# A Nanobody Against a GIY-YIG Nuclease Family Protein, Round by Round

The target is a GIY-YIG nuclease family protein from Bacteroidota, and the sequence shown may be only one domain of it. The family is named after a conserved sequence motif and includes enzymes that cut DNA.

Target sequence: MFFVYVIKSRNFEFLYKGHCQDLEERLKQHNAGQTKSIKSYIPFDLIYHEQFESRPEAIKREKYFKSAAGRRYLKSKLAP

The binder is a nanobody, a single antibody domain that reaches its target mainly through three loops, CDR1 to CDR3. Numbering runs straight along each chain as shown, not by an antibody scheme.

Starting nanobody: QVQLVETGGGLVQAGGSLRLSCAASGRTLSSYHIAWFRQAPGTEREFVALIYTFGMTQYADSVKGRFVISRDNDKNMAYLQMNSLKSEDTAIYYCGAVDSRRPLYGYRPGSYDYWGQGTQVTVSS

In silico complex, binder last:
């Protein structure tokens, strides 16, 4: 089981997208500062995820979320 | 189809505790993410707490450290233990559920497919 996720900084307008097999463990790793490029935005909350049966599907979806089209999709999906 | 019923609401003095229950029927909750939301008169439903199928929990800042969400899949129940209650916690509390295979924006009421009818919690000073 694989997940594509979006985490949001509690204190900043900042989103990070990734994939993993364990959402809880991955969120703990981010909040422990193990992803150096985003550690200045800690703490994070998990705000969105999608589930996939295979890793290739999750990677493809993550690449989409990181594209211009994917950012527009997420802006619309996550709007109030 | 899942049917949800909240119980455990009531009148309590500030500083007191209540435990809310969310009983499910029709389907087992084991494949569902479960959340509690609340609504005071004249406001939108506000996120309170979320428990995922895999056990991870998330809380609104306003209740963190005071409320504990839990689930008992064997009994098909979810719970919200509310401690150190404040007058601002006064609201109708709703449990919501969504199949874990669905995309989830967990803070948003629209992500949940099933809702109970709610239970009133009133905190007096």

Structures and outcomes alike were computed, not measured, so whether any of these designs really binds is unknown.

The modelled site centered on a target strand running from Asp45 to Gln51, flanked by helical residues such as Leu23, Glu24, Leu27 and Leu78. The strand mixed greasy side chains with polar ones, and Arg10 added a positive charge at the edge.

In the starting model, the binder's CDR1 residue His33 hydrogen-bonded to the target's His49. From CDR2, Tyr52, Phe54 and Met56 lay against Leu46, His49 and the nearby helix, while Gln58 bonded to the backbone of Leu46. Framework residue Asp61 formed a salt bridge with Arg10, though the binder's Lys64 put a like charge close by. CDR3 covered the rest, from Pro103 to Arg108. This was the first baseline, and each round was compared with the best design up to that point.

## Round 1: P103E + L104W

Two neighbors in CDR3 changed together: proline to glutamate and leucine to tryptophan. The binder with P103E + L104W was a far weaker predicted hit than the baseline, which stayed in place.

In the baseline, Pro103 rested on the target's Tyr48 and Glu50. Leu104 covered His49 and paired with it backbone to backbone. The model gave no trustworthy placement for the new pair. One plausible factor is charge, since glutamate would bring a negative group towards the target's own Glu50, but the two mutations cannot be separated here.

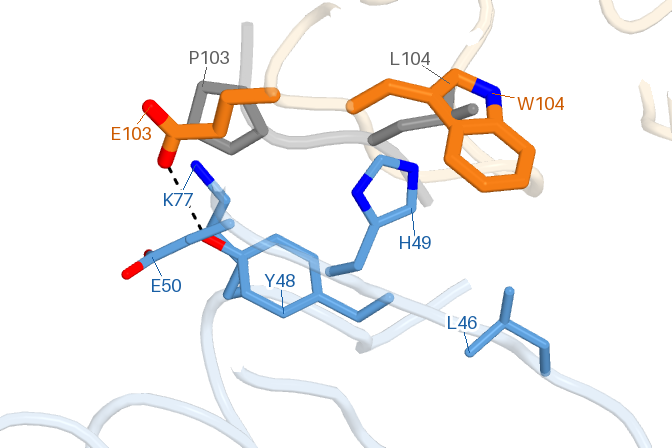
Close-up of P103E + L104W, with the old side chains in gray, the new ones in orange and the target's Leu46, Tyr48, His49, Glu50 and Lys77 in blue. Throughout, dashed lines are the polar contacts of just the one model drawn; the discussion ignores those that don't recur across predictions.

## Round 2: P103A + L104V

The same two positions changed again, this time to smaller nonpolar residues. The outcome of P103A + L104V was a predicted loss of binding to the target, so the baseline held.

The contacts at stake were again those with Tyr48, Glu50 and His49. No reliable pose came back for the variant. Both replacements offer less nonpolar surface, which may have contributed, but the round did not show which one mattered.

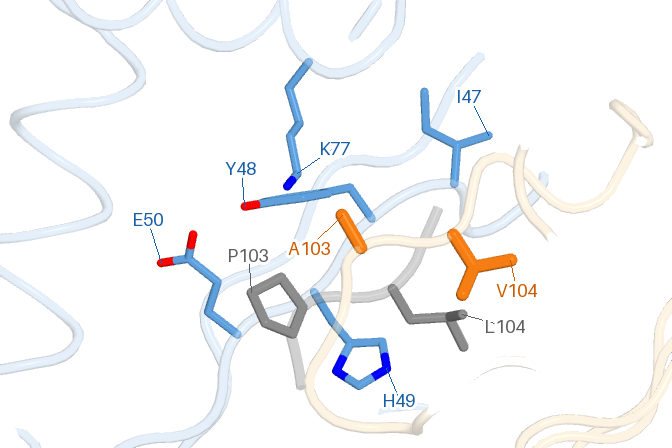
Close-up of P103A + L104V, with the target's Ile47, Tyr48, His49, Glu50 and Lys77.

## Round 3: Y107T + R108V

These mutations sat further along CDR3. With Y107T + R108V introduced into the binder, binding to the target was predicted to weaken, and the baseline was kept.

Tyr107 had hydrogen-bonded to the target's Asp45. Arg108 had used its side chain to bond to the backbone of Ala79 while lying against Pro80. The variant's placement was too uncertain to say what replaced those contacts. Valine cannot make a side-chain hydrogen bond, so losing Arg108's bond may have been part of the cost, with Y107T an equally open possibility.

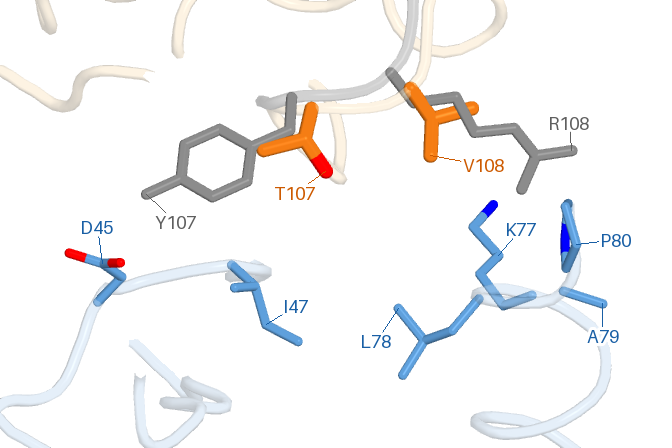
Close-up of Y107T + R108V, with the target's Asp45, Ile47, Lys77, Leu78, Ala79 and Pro80.

## Round 4: Y52K + R102G

This pair joined a CDR2 mutation to one in CDR3. The interaction between the target and the Y52K + R102G variant suffered badly in the prediction, and the baseline did not move.

Tyr52 had covered the target's Leu46 and His49, whereas Arg102 had only grazed His49. The model could not settle the variant's pose. Swapping an aromatic ring for a charged, flexible lysine beside Leu46 is a reasonable suspect, though the pair was never split.

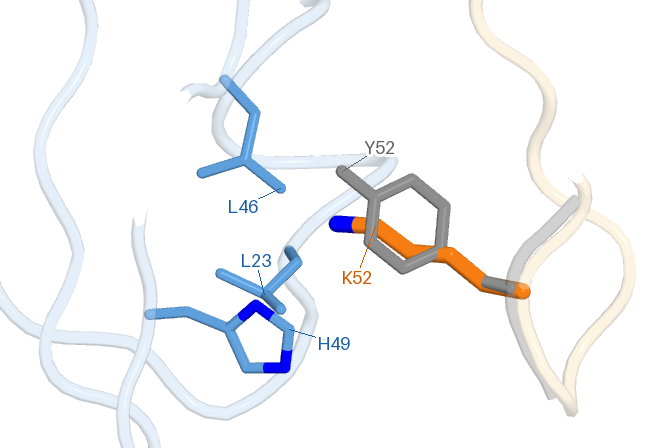
Close-up of Y52K, laid onto the earlier design's pose, with the target's Leu23, Leu46 and His49.

## Round 5: S100R

A small polar serine in CDR3 became a long, positively charged arginine. According to the prediction, S100R made the binder no better or worse at holding the target, and the baseline was retained.

Ser100 had made only slight contact with the target's His49 and Gln51, and Arg100 still just brushed Gln51. Elsewhere, the binder's Gln58 now also lay against Leu46. The likely reading is that position 100 was too lightly engaged for the added charge to matter.

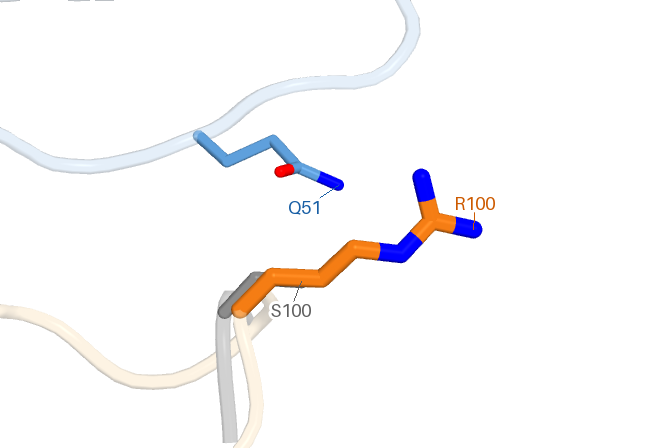
Close-up of S100R, with the target's Gln51.

## Round 6: H33Y + Y52T

Here CDR1 and CDR2 changed together. The binder with H33Y + Y52T was a weaker predicted hit than the baseline, which therefore carried on.

His33 had both bonded to and covered the target's His49, and Tyr52 had lain across Leu46 and His49. Neither replacement had a dependable modelled position. Threonine offers much less surface than tyrosine, which may have thinned the cover over Leu46, but H33Y could equally have been responsible.

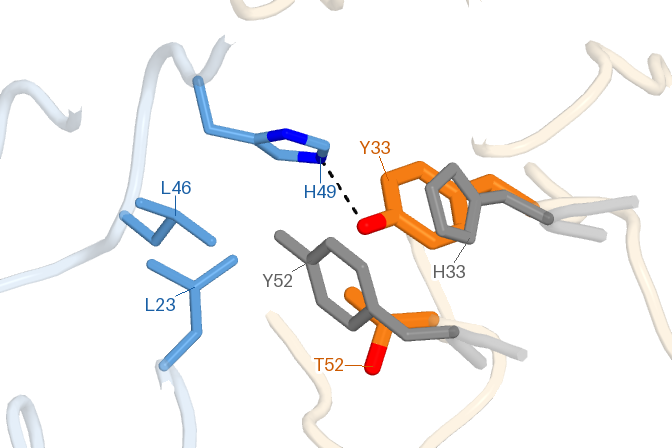
Close-up of H33Y + Y52T, with the target's Leu23, Leu46 and His49.

## Round 7: Y105F + G106V

In the middle of CDR3, tyrosine lost its hydroxyl and glycine gained a nonpolar side chain. The outcome of Y105F + G106V was a large predicted gain in binding to the target, and this variant became the new baseline.

Tyr105 had touched the target's Ile47 and Leu78. Phe105 instead lay among Tyr48, Tyr73, Leu74, Lys77 and Leu78. Val106 covered Ile47 and paired with it backbone to backbone, where Gly106 had barely reached it. Gln58 also gained contact with Leu46, and Arg108 with Lys77. More nonpolar surface against a largely greasy patch probably helped, although credit belongs to the pair.

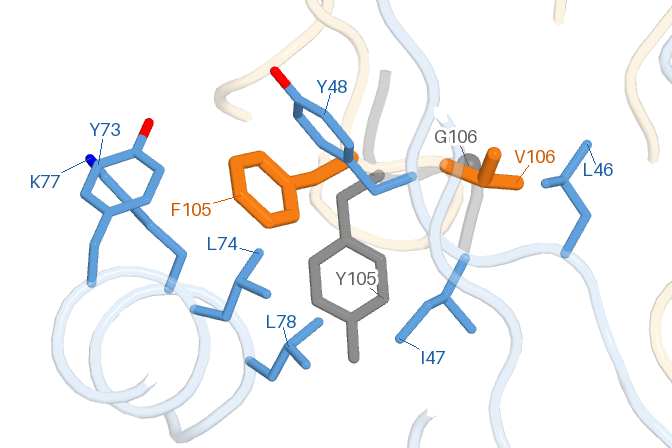
Close-up of Y105F + G106V, with the target's Leu46, Ile47, Tyr48, Tyr73, Leu74, Lys77 and Leu78.

## Round 8: F105Y + R108Y

This round put the tyrosine back at 105 and added another at 108. With F105Y + R108Y introduced, binding to the target was predicted to weaken greatly, so the round 7 design remained the baseline.

Tyr105 kept most of Phe105's neighbors and even gained a hydrogen bond to the target's Tyr73, but it lost Leu74. Arg108 had bonded to the backbone of Lys77 and lain against that residue, while Tyr108 held no lasting contact. Phe54 also came away from Leu23. The lost contacts at 108 may explain some of the drop, but the shares of the two mutations are unknown.

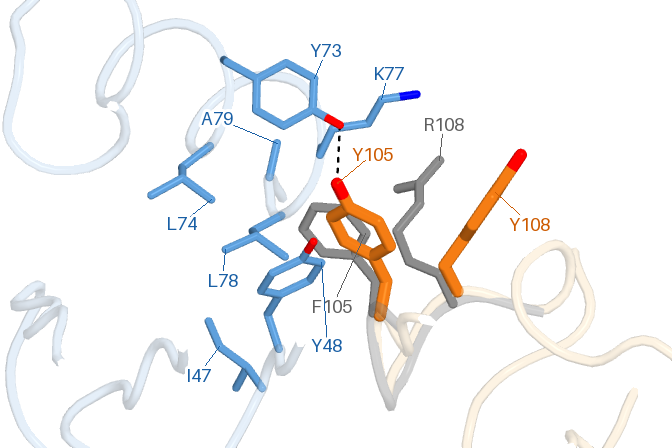
Close-up of F105Y + R108Y, with the target's Ile47, Tyr48, Tyr73, Leu74, Lys77, Leu78 and Ala79.

## Round 9: R102A

A charged CDR3 arginine was cut back to alanine. The interaction between the target and the R102A variant was predicted to be essentially unaffected, and the baseline stayed.

Arg102 had only skimmed the target's His49, and Ala102 did not keep even that. With so little contact to lose, a level result was unsurprising.

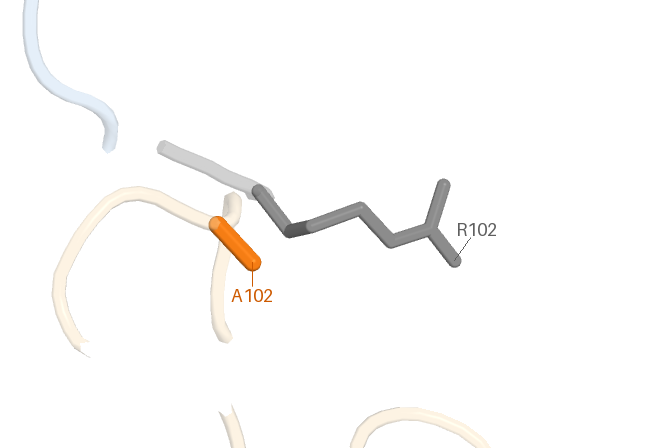
Close-up of R102A, where no target residue is close enough to be drawn.

## Round 10: L104V + V106Y

Two CDR3 residues that both paired with the target strand changed at once. According to the prediction, L104V + V106Y made the binder far worse at holding the target, and the baseline was unchanged.

Leu104 had paired with His49 and Val106 with Ile47, each backbone to backbone, and each side chain covered its partner. The variant had no pose worth interpreting. Tyrosine is much bulkier than valine and may not have fitted against Ile47, though this round alone could not assign the loss.

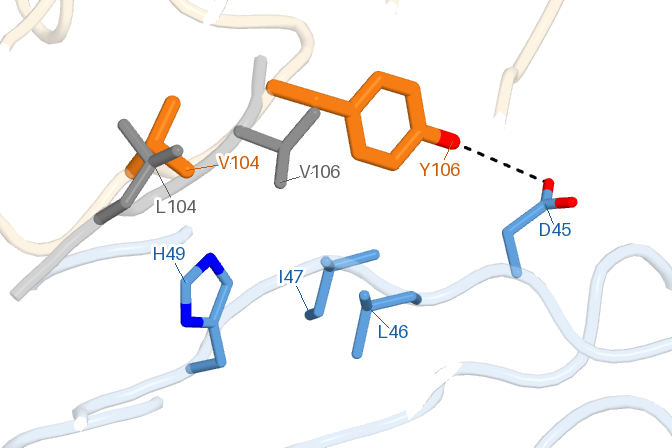
Close-up of L104V + V106Y, with the target's Asp45, Leu46, Ile47 and His49.

## Round 11: P103H

Proline 103 changed on its own, to histidine. The binder with P103H was a weaker predicted hit than the baseline, so proline was kept.

His103 still lay against the target's Tyr48 and Glu50, just as Pro103 had. The listed contacts therefore do not explain the drop.

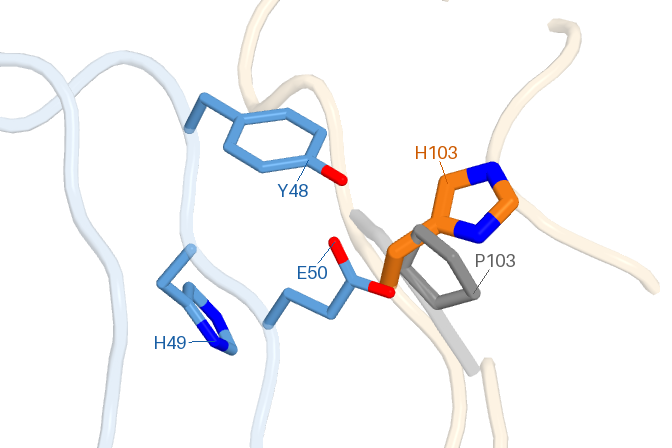
Close-up of P103H, with the target's Tyr48, His49 and Glu50.

## Round 12: F105M

Phenylalanine 105 gave way to methionine, which is nonpolar but not aromatic. The outcome of F105M was no real predicted change in binding to the target, and the baseline kept its phenylalanine.

Met105 held on to Tyr48, Lys77 and Leu78 but gave up Tyr73 and Leu74. Arg108 also lost its bond and its packing at Lys77. The level result suggests that a sizeable nonpolar side chain could serve here without a ring.

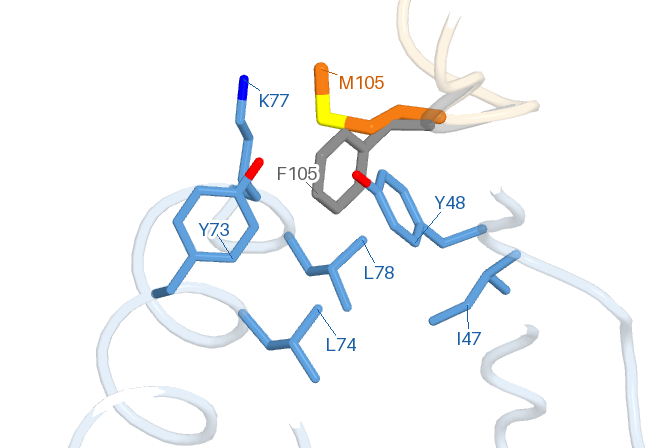
Close-up of F105M, with the target's Ile47, Tyr48, Tyr73, Leu74, Lys77 and Leu78.

## Round 13: L104V

Here the leucine-to-valine change stood alone. With L104V introduced into the binder, binding to the target was predicted to stay about the same, and the baseline was not replaced.

Val104 kept both the backbone pairing with His49 and the side-chain contact. Both residues are nonpolar, which fits the result. It also points to V106Y as the main source of the round 10 loss, since both rounds began from the same baseline.

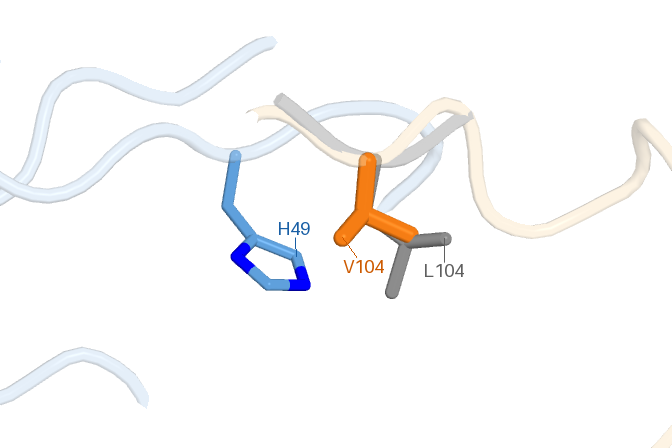
Close-up of L104V, with the target's His49.

## Round 14: R108L

Arginine 108 became leucine, exchanging charge for a greasy side chain. The interaction between the target and the R108L variant plainly benefited in the prediction, and this design became the new baseline.

Arg108 had bonded to the backbone of Lys77 and lain against it. Leu108 kept the packing without the bond, and Phe54 lost its contact with Leu23. A possible reason is that leucine removed a positive charge from beside the target's positive Lys77.

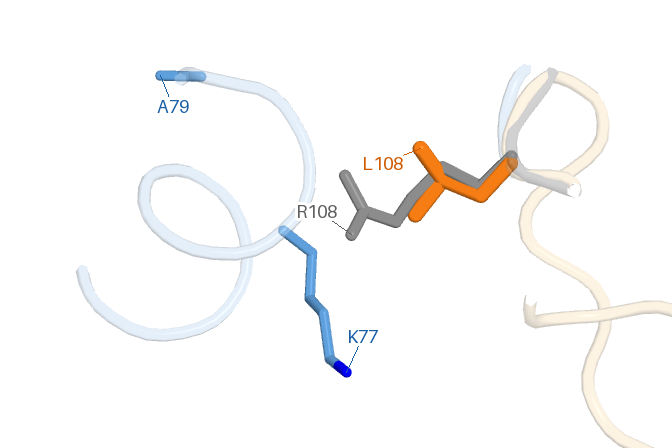
Close-up of R108L, with the target's Lys77 and Ala79.

## Round 15: Y52A + S100A

Two side chains, one in CDR2 and one in CDR3, were trimmed to alanine. According to the prediction, Y52A + S100A made the binder better at holding the target, by a plain margin, and the pair was carried forward.

Tyr52 had covered His49, while Ala52 made no lasting contact. Position 100 grazed Gln51 before and after. Meanwhile His33 now lay against His49, and Phe54 reached Phe3 and Leu23. Removing the bulky tyrosine may have let its neighbors settle closer, but the two mutations were not tested apart.

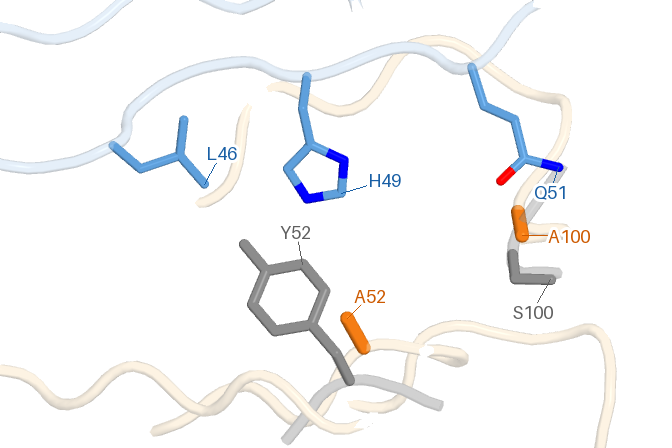
Close-up of Y52A + S100A, with the target's Leu46, His49 and Gln51.

## Round 16: R101K

One positively charged CDR3 residue replaced another. The binder with R101K was a comparable predicted hit to the baseline, which kept its arginine.

Both side chains only brushed the target's Gln51. The charge was unchanged and the contact slight, which probably accounts for the level result.

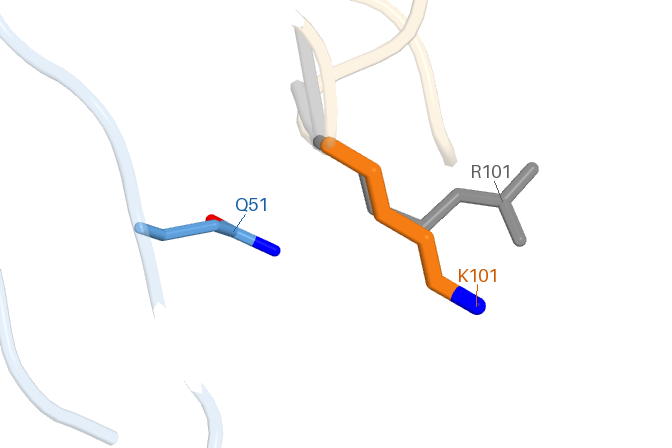
Close-up of R101K, with the target's Gln51.

## The final design

The overall best was the round 15 design, carrying Y52A, S100A, Y105F, G106V and R108L. It was predicted to bind far better than the start.

Final nanobody: QVQLVETGGGLVQAGGSLRLSCAASGRTLSSYHIAWFRQAPGTEREFVALIATFGMTQYADSVKGRFVISRDNDKNMAYLQMNSLKSEDTAIYYCGAVDARRPLFVYLPGSYDYWGQGTQVTVSS

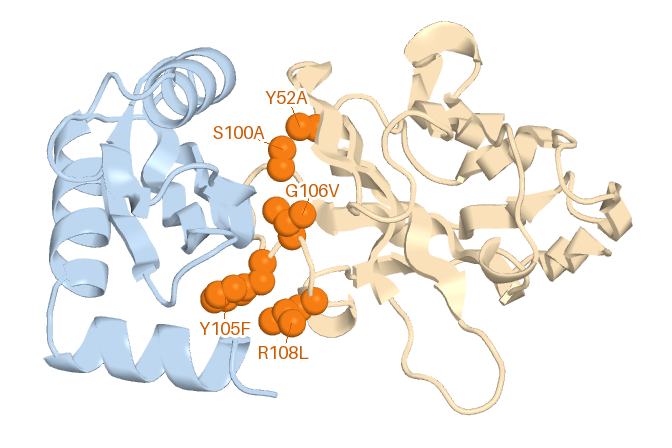
The whole final complex, with the target in pale blue, the binder in pale orange and the side chains that differ from the start as orange spheres.

## What this target wants from a binder

The predictions favor a CDR3 that lies along the target strand and presents nonpolar side chains. Position 105 wants a sizeable nonpolar residue facing Tyr48, Lys77 and Leu78; phenylalanine and methionine came out level. Valine at 106 suits Ile47, and tyrosine there is best avoided. At 104, leucine and valine both serve, keeping the backbone pairing with His49. Proline is the safest choice at 103, since every variant containing a replacement fell behind, although only histidine was tested alone.

At 108, leucine against Lys77 is favored over arginine. Valine and tyrosine appeared there only in losing pairs, so their own effects remain open.

In CDR2, alanine at 52 did well alongside S100A, while lysine and threonine appeared in losing pairs. Its apparent value is leaving room for Phe54 to cover Phe3, Leu23 and His49. Met56 adds nonpolar contact with Leu23, Leu27 and Leu46, and Gln58 bonds to Leu46's backbone. His33 still covers His49, and its only tested replacement lost as part of a pair.

At the edge, Asp61 offers Arg10 an opposite charge, while Lys64 remains an untested like-charge neighbor. Positions 100, 101 and 102 touch the target so lightly that single changes there made little predicted difference. The predictions favor spending effort on the nonpolar center, and avoiding added bulk at 106 or polar substitutes at 103.